# Fitting a nanobody to a bacterial transcriptional repressor

An acidic patch beside a hydrophobic one poses a chemical problem: a binder must offer partners to the charges and cover the greasy side chains, all from one pose. That is the situation on this transcriptional repressor from the Microgenomates group, where a helix ends in glutamates near a loop bearing tyrosine, leucine and valine. All structures and binding effects here are computed, and none has been tested experimentally.

Target sequence: MEGALKKIRSSGGRITKARRGLIRVFEEADKPLSVKEIRRSLGEIGVKTSMTTVYREINFMVKNGLVKEVNLYPEEKMYESAYLVHHHHLVCEKCGRVEGVGGCRLAEIEQEMYRKRGFRVTRHSLEFYGLCVECNQGVGLMT

Starting nanobody: QVQLQESGGGLVQPGGSLRLSCAASGTDIKSYGFGWYRQAPGKERELVASIYIGGIIKYAESVEGRFTISRDNVKNTLYLQMNSLKPEDTAMYYCRDRRTDSWGQGTQVTVSS

Predicted structure:
């Protein structure tokens, strides 16, 4: 909480009820959130606001490095705390479940890009799509 | 039916340790969304520690380095190891499963000299 508040103040931003609420929502989140889920979570802690306000404030939070956008679904933007350690997402194509995975194994590939092409990789984006354990087991049970 | 039952609270001196347990039934502790919350008198309930997707563990700033969340999948039990306890840690501690929006009854932790 306090580190995020300090970052807002140092950017010249005001500490509003909505911004304090958003910090709390992302601190308490256990998965990436859609804008609709963020608005609902704000309502649950007593912060009522419009969808337009939520979009504006999330964009502020992304611009200031408090929240990051995660591209999990083609037509829906998802968001998570920028303070999470580096990880990737597994997205179930059948039920939409999102799982996390740590332990990035791309170092060998990035070293090869440098060795073969002189390209220094500084960042990457990687998400995996497939079937979760339940949906993979259920494929044979759907008949 | 989801049931969460906390235990292990009590009275302890500053600098002491306690281990809280949350026995779960009707839900699988191996998943994400389990966590510990606390509420001190006159304050709002706050997150202490939780399990994010992928097993990423989140701690409140006030407890980081002192508290450890863990689980035993065989016993279907969530734990909170609390070390270097301070008077400010005095609160009712609750286990929560966010996926089912379920709460335990709470266990009192009192840190006083």
């Amino acid at each position: 909480m306090e580190g995020a508040l300090k970052k807002i103040r140092s950017s010249g931003g005001r500490i509003t009820k909505a911004r304090r609420g958003l910090i709390r929502v992302f601190e308490e989140a256990d998965k990436p959130l859609s804008v609709k889920e963020i608005r609902r979570s704000l309502g649950e802690i007593g912060v009522k606001t419009s969808m337009t306000t939520v979009y504006r404030e999330i964009n502020f939070m992304v611009k200031n490095g408090l929240v990051k956008e995660v591209n999990l679904y083609p037509e829906e933007k998802m968001y998570e705390s920028a303070y999470l350690v580096h990880h990737h997402h597994l997205v179930c194509e059948k039920c939409g479940r999102v799982e996390g995975v740590g332990g990035c194994r791309l170092a060998e590939i990035e070293q090869e890009m440098y060795r073969k092409r002189g390209f220094r990789v500084t960042r990457h984006s990687l998400e995996f799509y497939g079937l979760c354990v339940e949906c993979n087991q259920g494929v044979g049970l759907m008949t | 039916q989801v049931q969460l039952q906390e235990s292990g609270g009590g009275l302890v001196q500053p600098g002491g340790s306690l281990r809280l347990s949350c026995a779960a039934s009707g839900t699988d502790i191996k998943s994400y969304g389990f966590g510990w919350y606390r509420q001190a008198p006159g304050k709002e309930r706050e997150l202490v520690a939780s399990i994010y997707i992928g097993g990423i563990i989140k701690y409140a700033e006030s407890v980081e380095g002192r508290f450890t969340i863990s689980r035993d999948n065989v016993k279907n039990t969530l734990y909170l190891q609390m070390n270097s306890l301070k008077p400010e840690d005095t609160a009712m501690y609750y286990c929560r499963d966010r996926r089912t929006d379920s709460w335990g009854q709470g266990t009192q932790v009192t840190v006083s000299s």

Numbering runs sequentially along each chain, without an antibody scheme. Initially, the binder's CDR2 loop lies against target residues around D30 and L84, while R98 in CDR3 forms a salt bridge with target E28. Every replacement is in the binder, and each round is compared with the parent sequence, the best design so far.

## Round 1: G55→D/I56→V/K58→L

What happens when CDR2 takes on D55, V56 and L58?

Prediction: The variant is expected to be a stronger binder, and it becomes the parent sequence.

K58 hydrogen-bonds to the target backbone at F26, E27 and A29; leucine gives this up and rests against Y83 and L84, a plausible hydrophobic match. Position 56 moves from target V85 and H87 to H87, G100 and V101. D55 only grazes target G102, where glycine has no steady contact.

The whole pose shifts: binder Y37 gains a hydrogen bond to target E28, and Y52 one to the E27 backbone, while binder Y32 leaves D30 and K31. No single replacement can claim the gain.

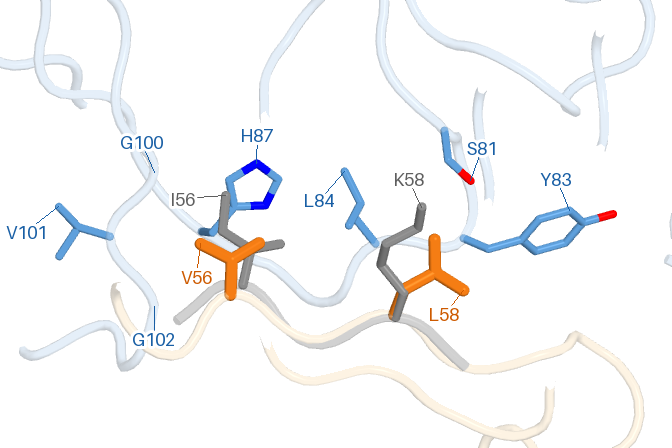
K58→L and I56→V near target Y83, L84, H87 and V101, with the old binder laid onto the new pose (old side chains gray, new orange, target blue). In every panel, a dashed line is a polar contact in that particular model; the description keeps to bonds found in a majority of the models.

## Round 2: D55→S/L58→H/R98→V

How does the binder fare with S55 and H58 in CDR2 and V98 in CDR3?

Prediction: Affinity is expected to fall sharply, so the parent sequence stays.

No reliable pose emerges. Valine cannot reproduce R98's salt bridge with target E28, and histidine brings polarity to the contact with Y83 and L84. Either could matter, perhaps more than losing the peripheral D55.

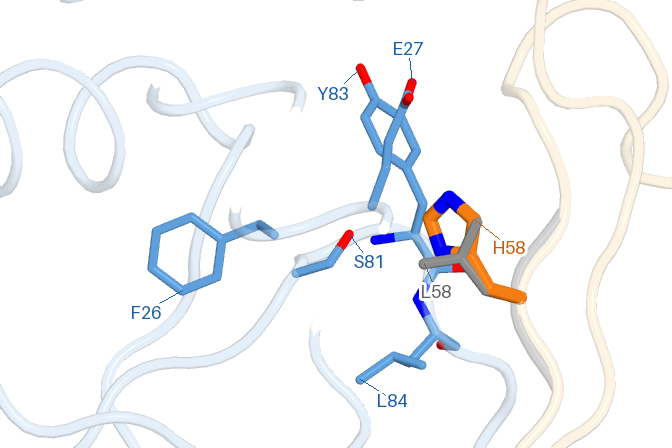
L58→H laid onto the parent pose, near target E27, Y83 and L84.

## Round 3: I57→Y

What does tyrosine do at CDR2 position 57?

Prediction: The modelled interaction gets weaker, and Y57 is dropped.

The backbone hydrogen bond to target V85 survives, but isoleucine's packing against that valine disappears. Binder Y37 and G54 also lose their hydrogen bonds to target E28 and G102, among other rearrangements. A branched aliphatic side chain seems to suit V85 better than a long, flat ring.

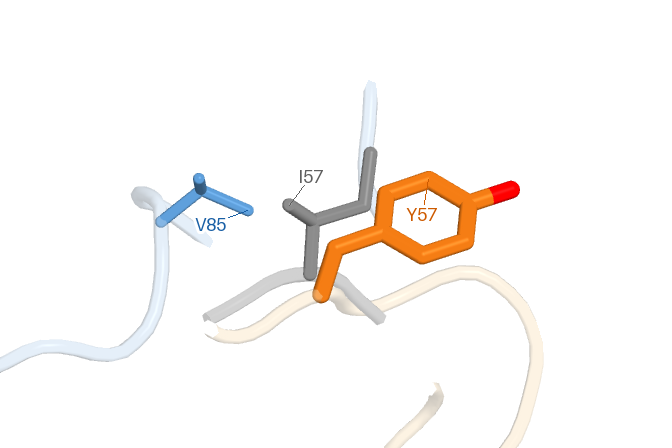
I57→Y beside target V85.

## Round 4: L58→W/R96→I/R98→G

What follows from W58 in CDR2 with I96 and G98 in CDR3?

Prediction: This is expected to be a much weaker binder and is set aside.

Both arginines pair with target E28 in the parent sequence, and neither replacement carries a charge. Tryptophan may also crowd Y83 and L84. With no dependable pose, these explanations remain inferences.

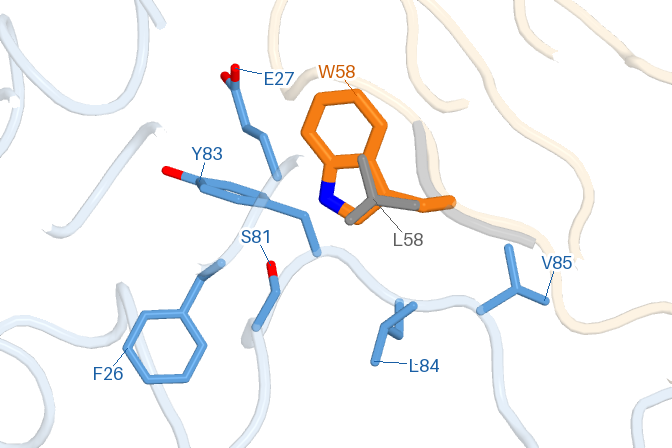
L58→W laid onto the parent pose, near target Y83, L84 and V85.

## Round 5: G54→A/V56→Y/Y59→R

How does CDR2 respond to A54, Y56 and R59?

Prediction: The modelled interaction weakens greatly, leaving the parent sequence in place.

The binder's placement becomes uncertain. In the parent, G54 and Y59 make backbone hydrogen bonds with target G102 and Y83. Adding a methyl at 54 might disturb that close approach, while tyrosine may not fit valine's place against H87, G100 and V101.

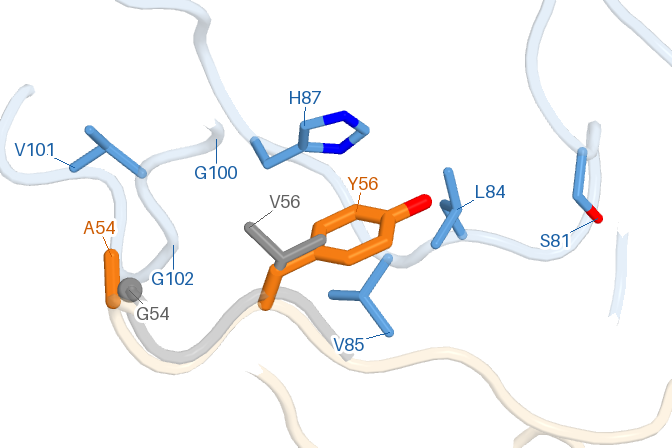
V56→Y and G54→A laid onto the parent pose, near target H87, V101 and G102.

## Round 6: D55→L/I57→F/Y59→D

What about L55, F57 and D59, all in CDR2?

Prediction: The trio is expected to reduce affinity substantially and is not kept.

I57 and Y59 both lie against target V85 in the parent sequence. A ring at 57 and a carboxylate at 59 could spoil that nonpolar cover, though the model settles on no pose to confirm it.

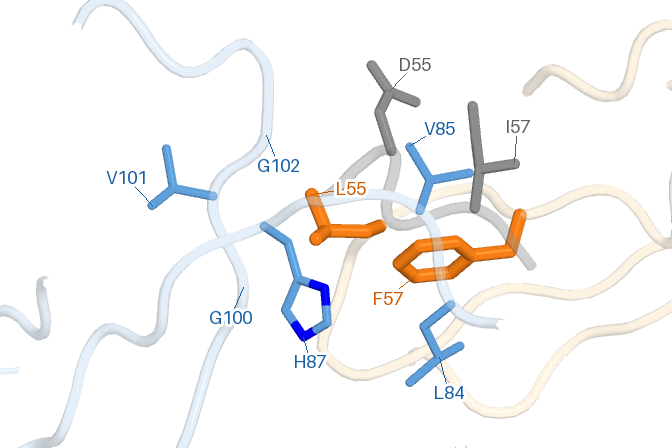
I57→F and D55→L with target V85, H87 and G102.

## Round 7: Y59→H

What changes with histidine at CDR2 position 59?

Prediction: Affinity is expected to stay about the same, and the parent sequence keeps Y59.

Tyrosine packs against target V85 and bonds backbone to backbone with Y83, whereas histidine merely brushes both. Binder Y52 picks up contact with target L84, which may compensate.

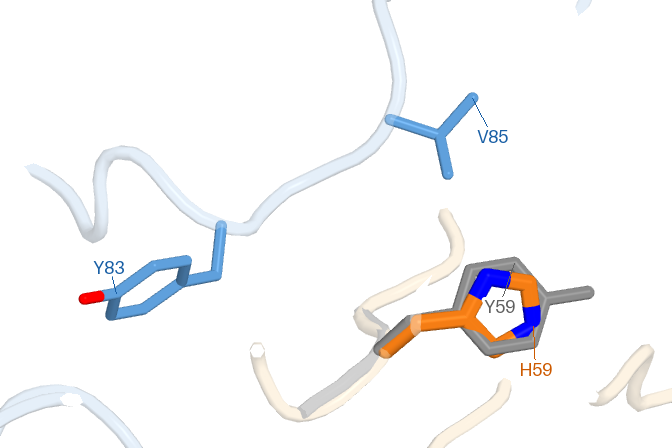
Y59→H beside target Y83 and V85.

## Round 8: Y52→W/G54→V/I57→T

Where do W52, V54 and T57 take CDR2?

Prediction: A far weaker binder is expected, so none carries forward.

No convincing complex forms in the model. Tryptophan enlarges the ring beside target D30, valine adds bulk near G102, and threonine offers V85 less hydrophobic surface. Their effects cannot be separated.

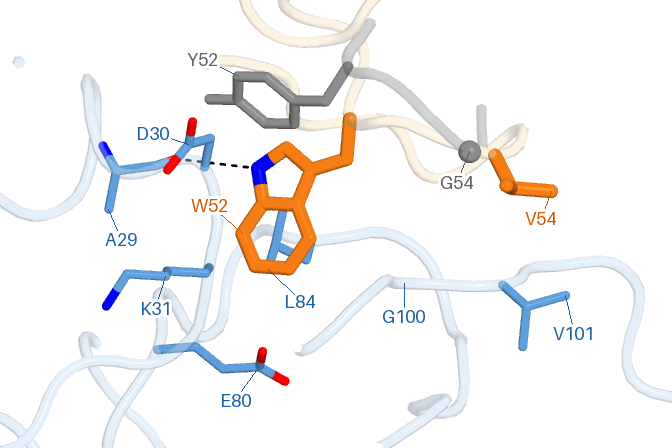
Y52→W and G54→V with target D30, L84 and V101.

## Round 9: G54→Q/V56→Y/R96→K

What comes of Q54 and Y56 in CDR2 alongside K96 in CDR3?

Prediction: The modelled interaction gets much weaker, and the parent sequence stands.

Lysine retains the charge that R96 presents to target E28, yet the pose is unresolved. Added bulk at 54 and 56, facing target G100 to G102, is a possible cause, as is lysine's different geometry.

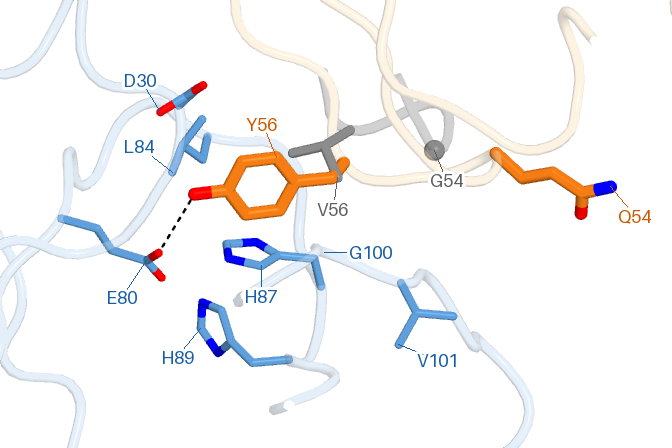
V56→Y and G54→Q with target H87, G100 and V101.

## Round 10: I57→F/L58→I/R98→L

How do F57 and I58 in CDR2 combine with L98 in CDR3?

Prediction: They are expected to reduce affinity greatly and are discarded.

Leucine cannot form R98's salt bridge with target E28, and the CDR2 replacements reshape the surface facing Y83 to V85. The model yields no trustworthy pose, so even the conservative I58 cannot be judged individually.

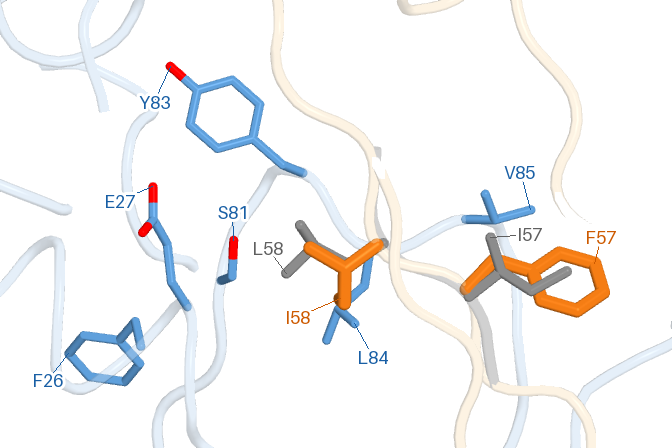
L58→I and I57→F laid onto the parent pose, near target Y83, L84 and V85.

## Round 11: Y52→F

What is the effect of removing the hydroxyl at CDR2 position 52?

Prediction: F52 is expected to enhance affinity and joins the parent sequence.

Tyrosine hydrogen-bonds to the target's E27 backbone and touches D30. Phenylalanine loses the bond, keeps D30 and adds A29 and L84. The ring's nonpolar packing appears to be worth more here than the hydroxyl's bond.

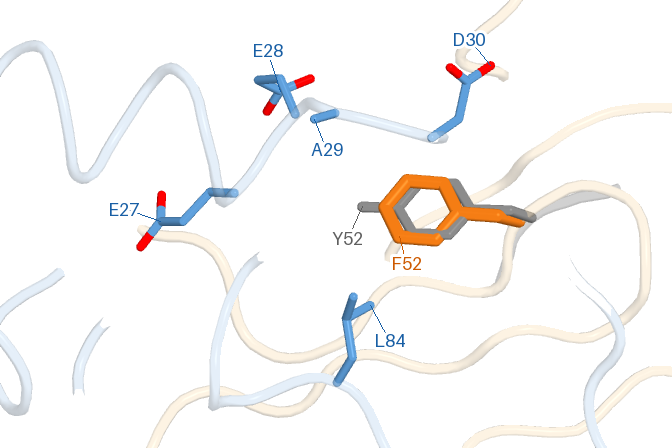
Y52→F among target E27, A29, D30 and L84.

## Round 12: S50→D/I57→F/R98→I

What results from D50 and F57 in CDR2 with I98 in CDR3?

Prediction: The variant is expected to bind far more weakly and goes no further.

S50 skims target E27, so aspartate could bring repulsion just as R98's pairing with E28 is removed. F57 also replaces the isoleucine against V85. The pose is too uncertain to apportion the loss.

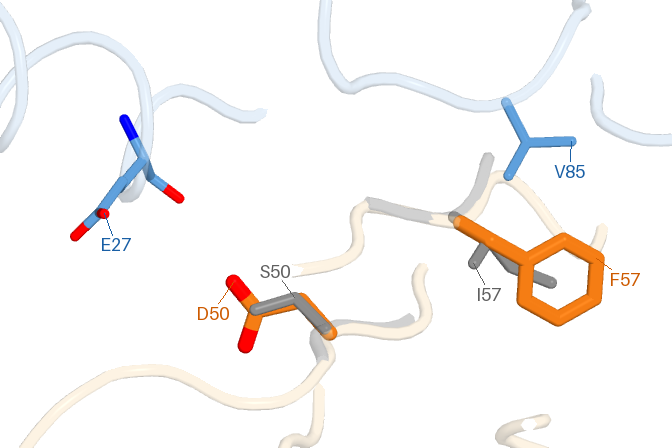
I57→F and S50→D laid onto the parent pose, near target E27 and V85.

## Round 13: G54→N/V56→S/L58→A

How does CDR2 perform with N54, S56 and A58?

Prediction: Modelled binding drops steeply, and the parent sequence is unchanged.

Serine and alanine offer less nonpolar surface to target V101, Y83 and L84, while asparagine displaces the glycine next to G102. Poorer packing is plausible, but there is no reliable pose to inspect.

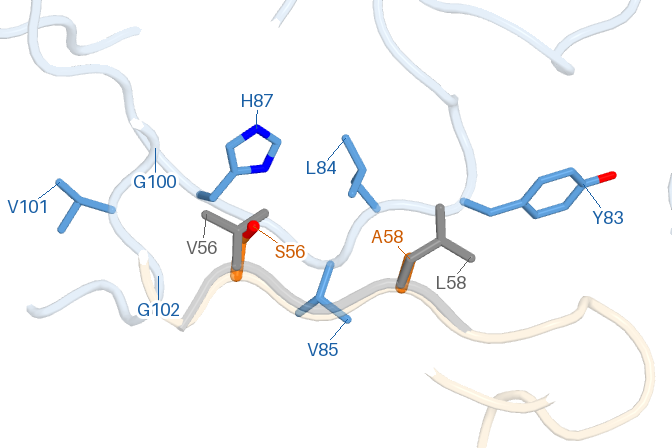
V56→S and L58→A laid onto the parent pose, near target Y83, L84, H87 and V101.

## Round 14: F52→I

What does isoleucine do at CDR2 position 52?

Prediction: It is expected to make a much weaker binder, so F52 remains.

Isoleucine touches target D30 but loses A29 and L84. New contacts from binder Y32 and I53 to D30, and from V56 to L84, apparently do not compensate. Hydrophobicity alone seems insufficient without the ring's shape and reach.

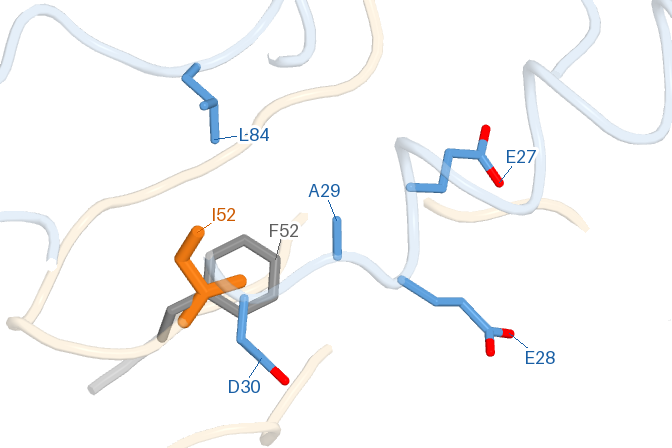
F52→I among target A29, D30 and L84.

## Round 15: V56→L/R96→Y/R98→F

What happens with L56 in CDR2 and Y96 and F98 in CDR3?

Prediction: The modelled interaction becomes far weaker, and the variant is not retained.

Neither ring can form a salt bridge with target E28, and leucine lengthens the side chain facing H87 and V101. No pose is well supported, which leaves the cause open.

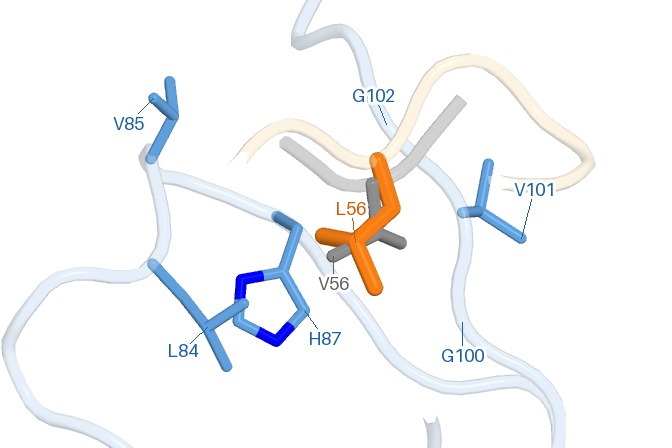
V56→L laid onto the parent pose, near target H87, G100 and V101.

## What this target wants from a binder

The best design comes from round 11 and carries Y52→F/G55→D/I56→V/K58→L. It is expected to be a much stronger binder than the start, and its interface is modelled with confidence.

Final nanobody: QVQLQESGGGLVQPGGSLRLSCAASGTDIKSYGFGWYRQAPGKERELVASIFIGDVILYAESVEGRFTISRDNVKNTLYLQMNSLKPEDTAMYYCRDRRTDSWGQGTQVTVSS

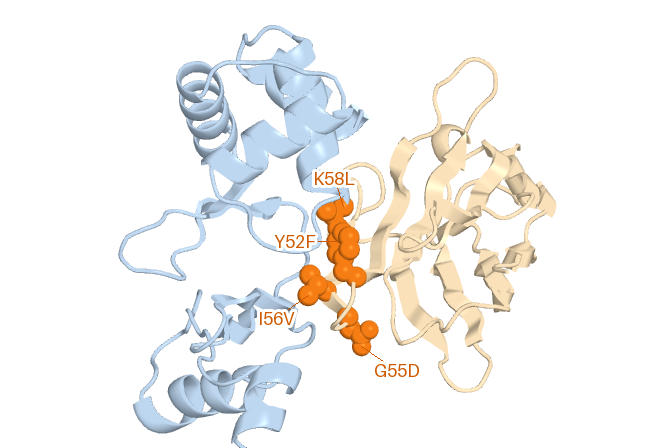
The final complex, with the target pale blue, the binder pale orange and the side chains that differ from the start as orange spheres.

The predictions favor a largely hydrophobic CDR2 anchored by backbone hydrogen bonds from G54, I57 and Y59 to target G102, V85 and Y83. Single replacements give the clearest guidance: phenylalanine over tyrosine or isoleucine at 52, spanning target A29, D30 and L84, and isoleucine over tyrosine at 57, against V85. Position 59 accepts tyrosine or histidine.

The evidence elsewhere comes from combined replacements and is less certain. It favors glycine at 54, compact valine at 56 against target H87, G100 and V101, and leucine at 58 against Y83 and L84. Binder R96 and R98 supply positive charge to target E28, supported by a hydrogen bond from framework Y37.

The predictions argue against adding bulk at 54 or 56, placing a ring at 57, bringing an acid near target E27, or stripping the arginines that face E28.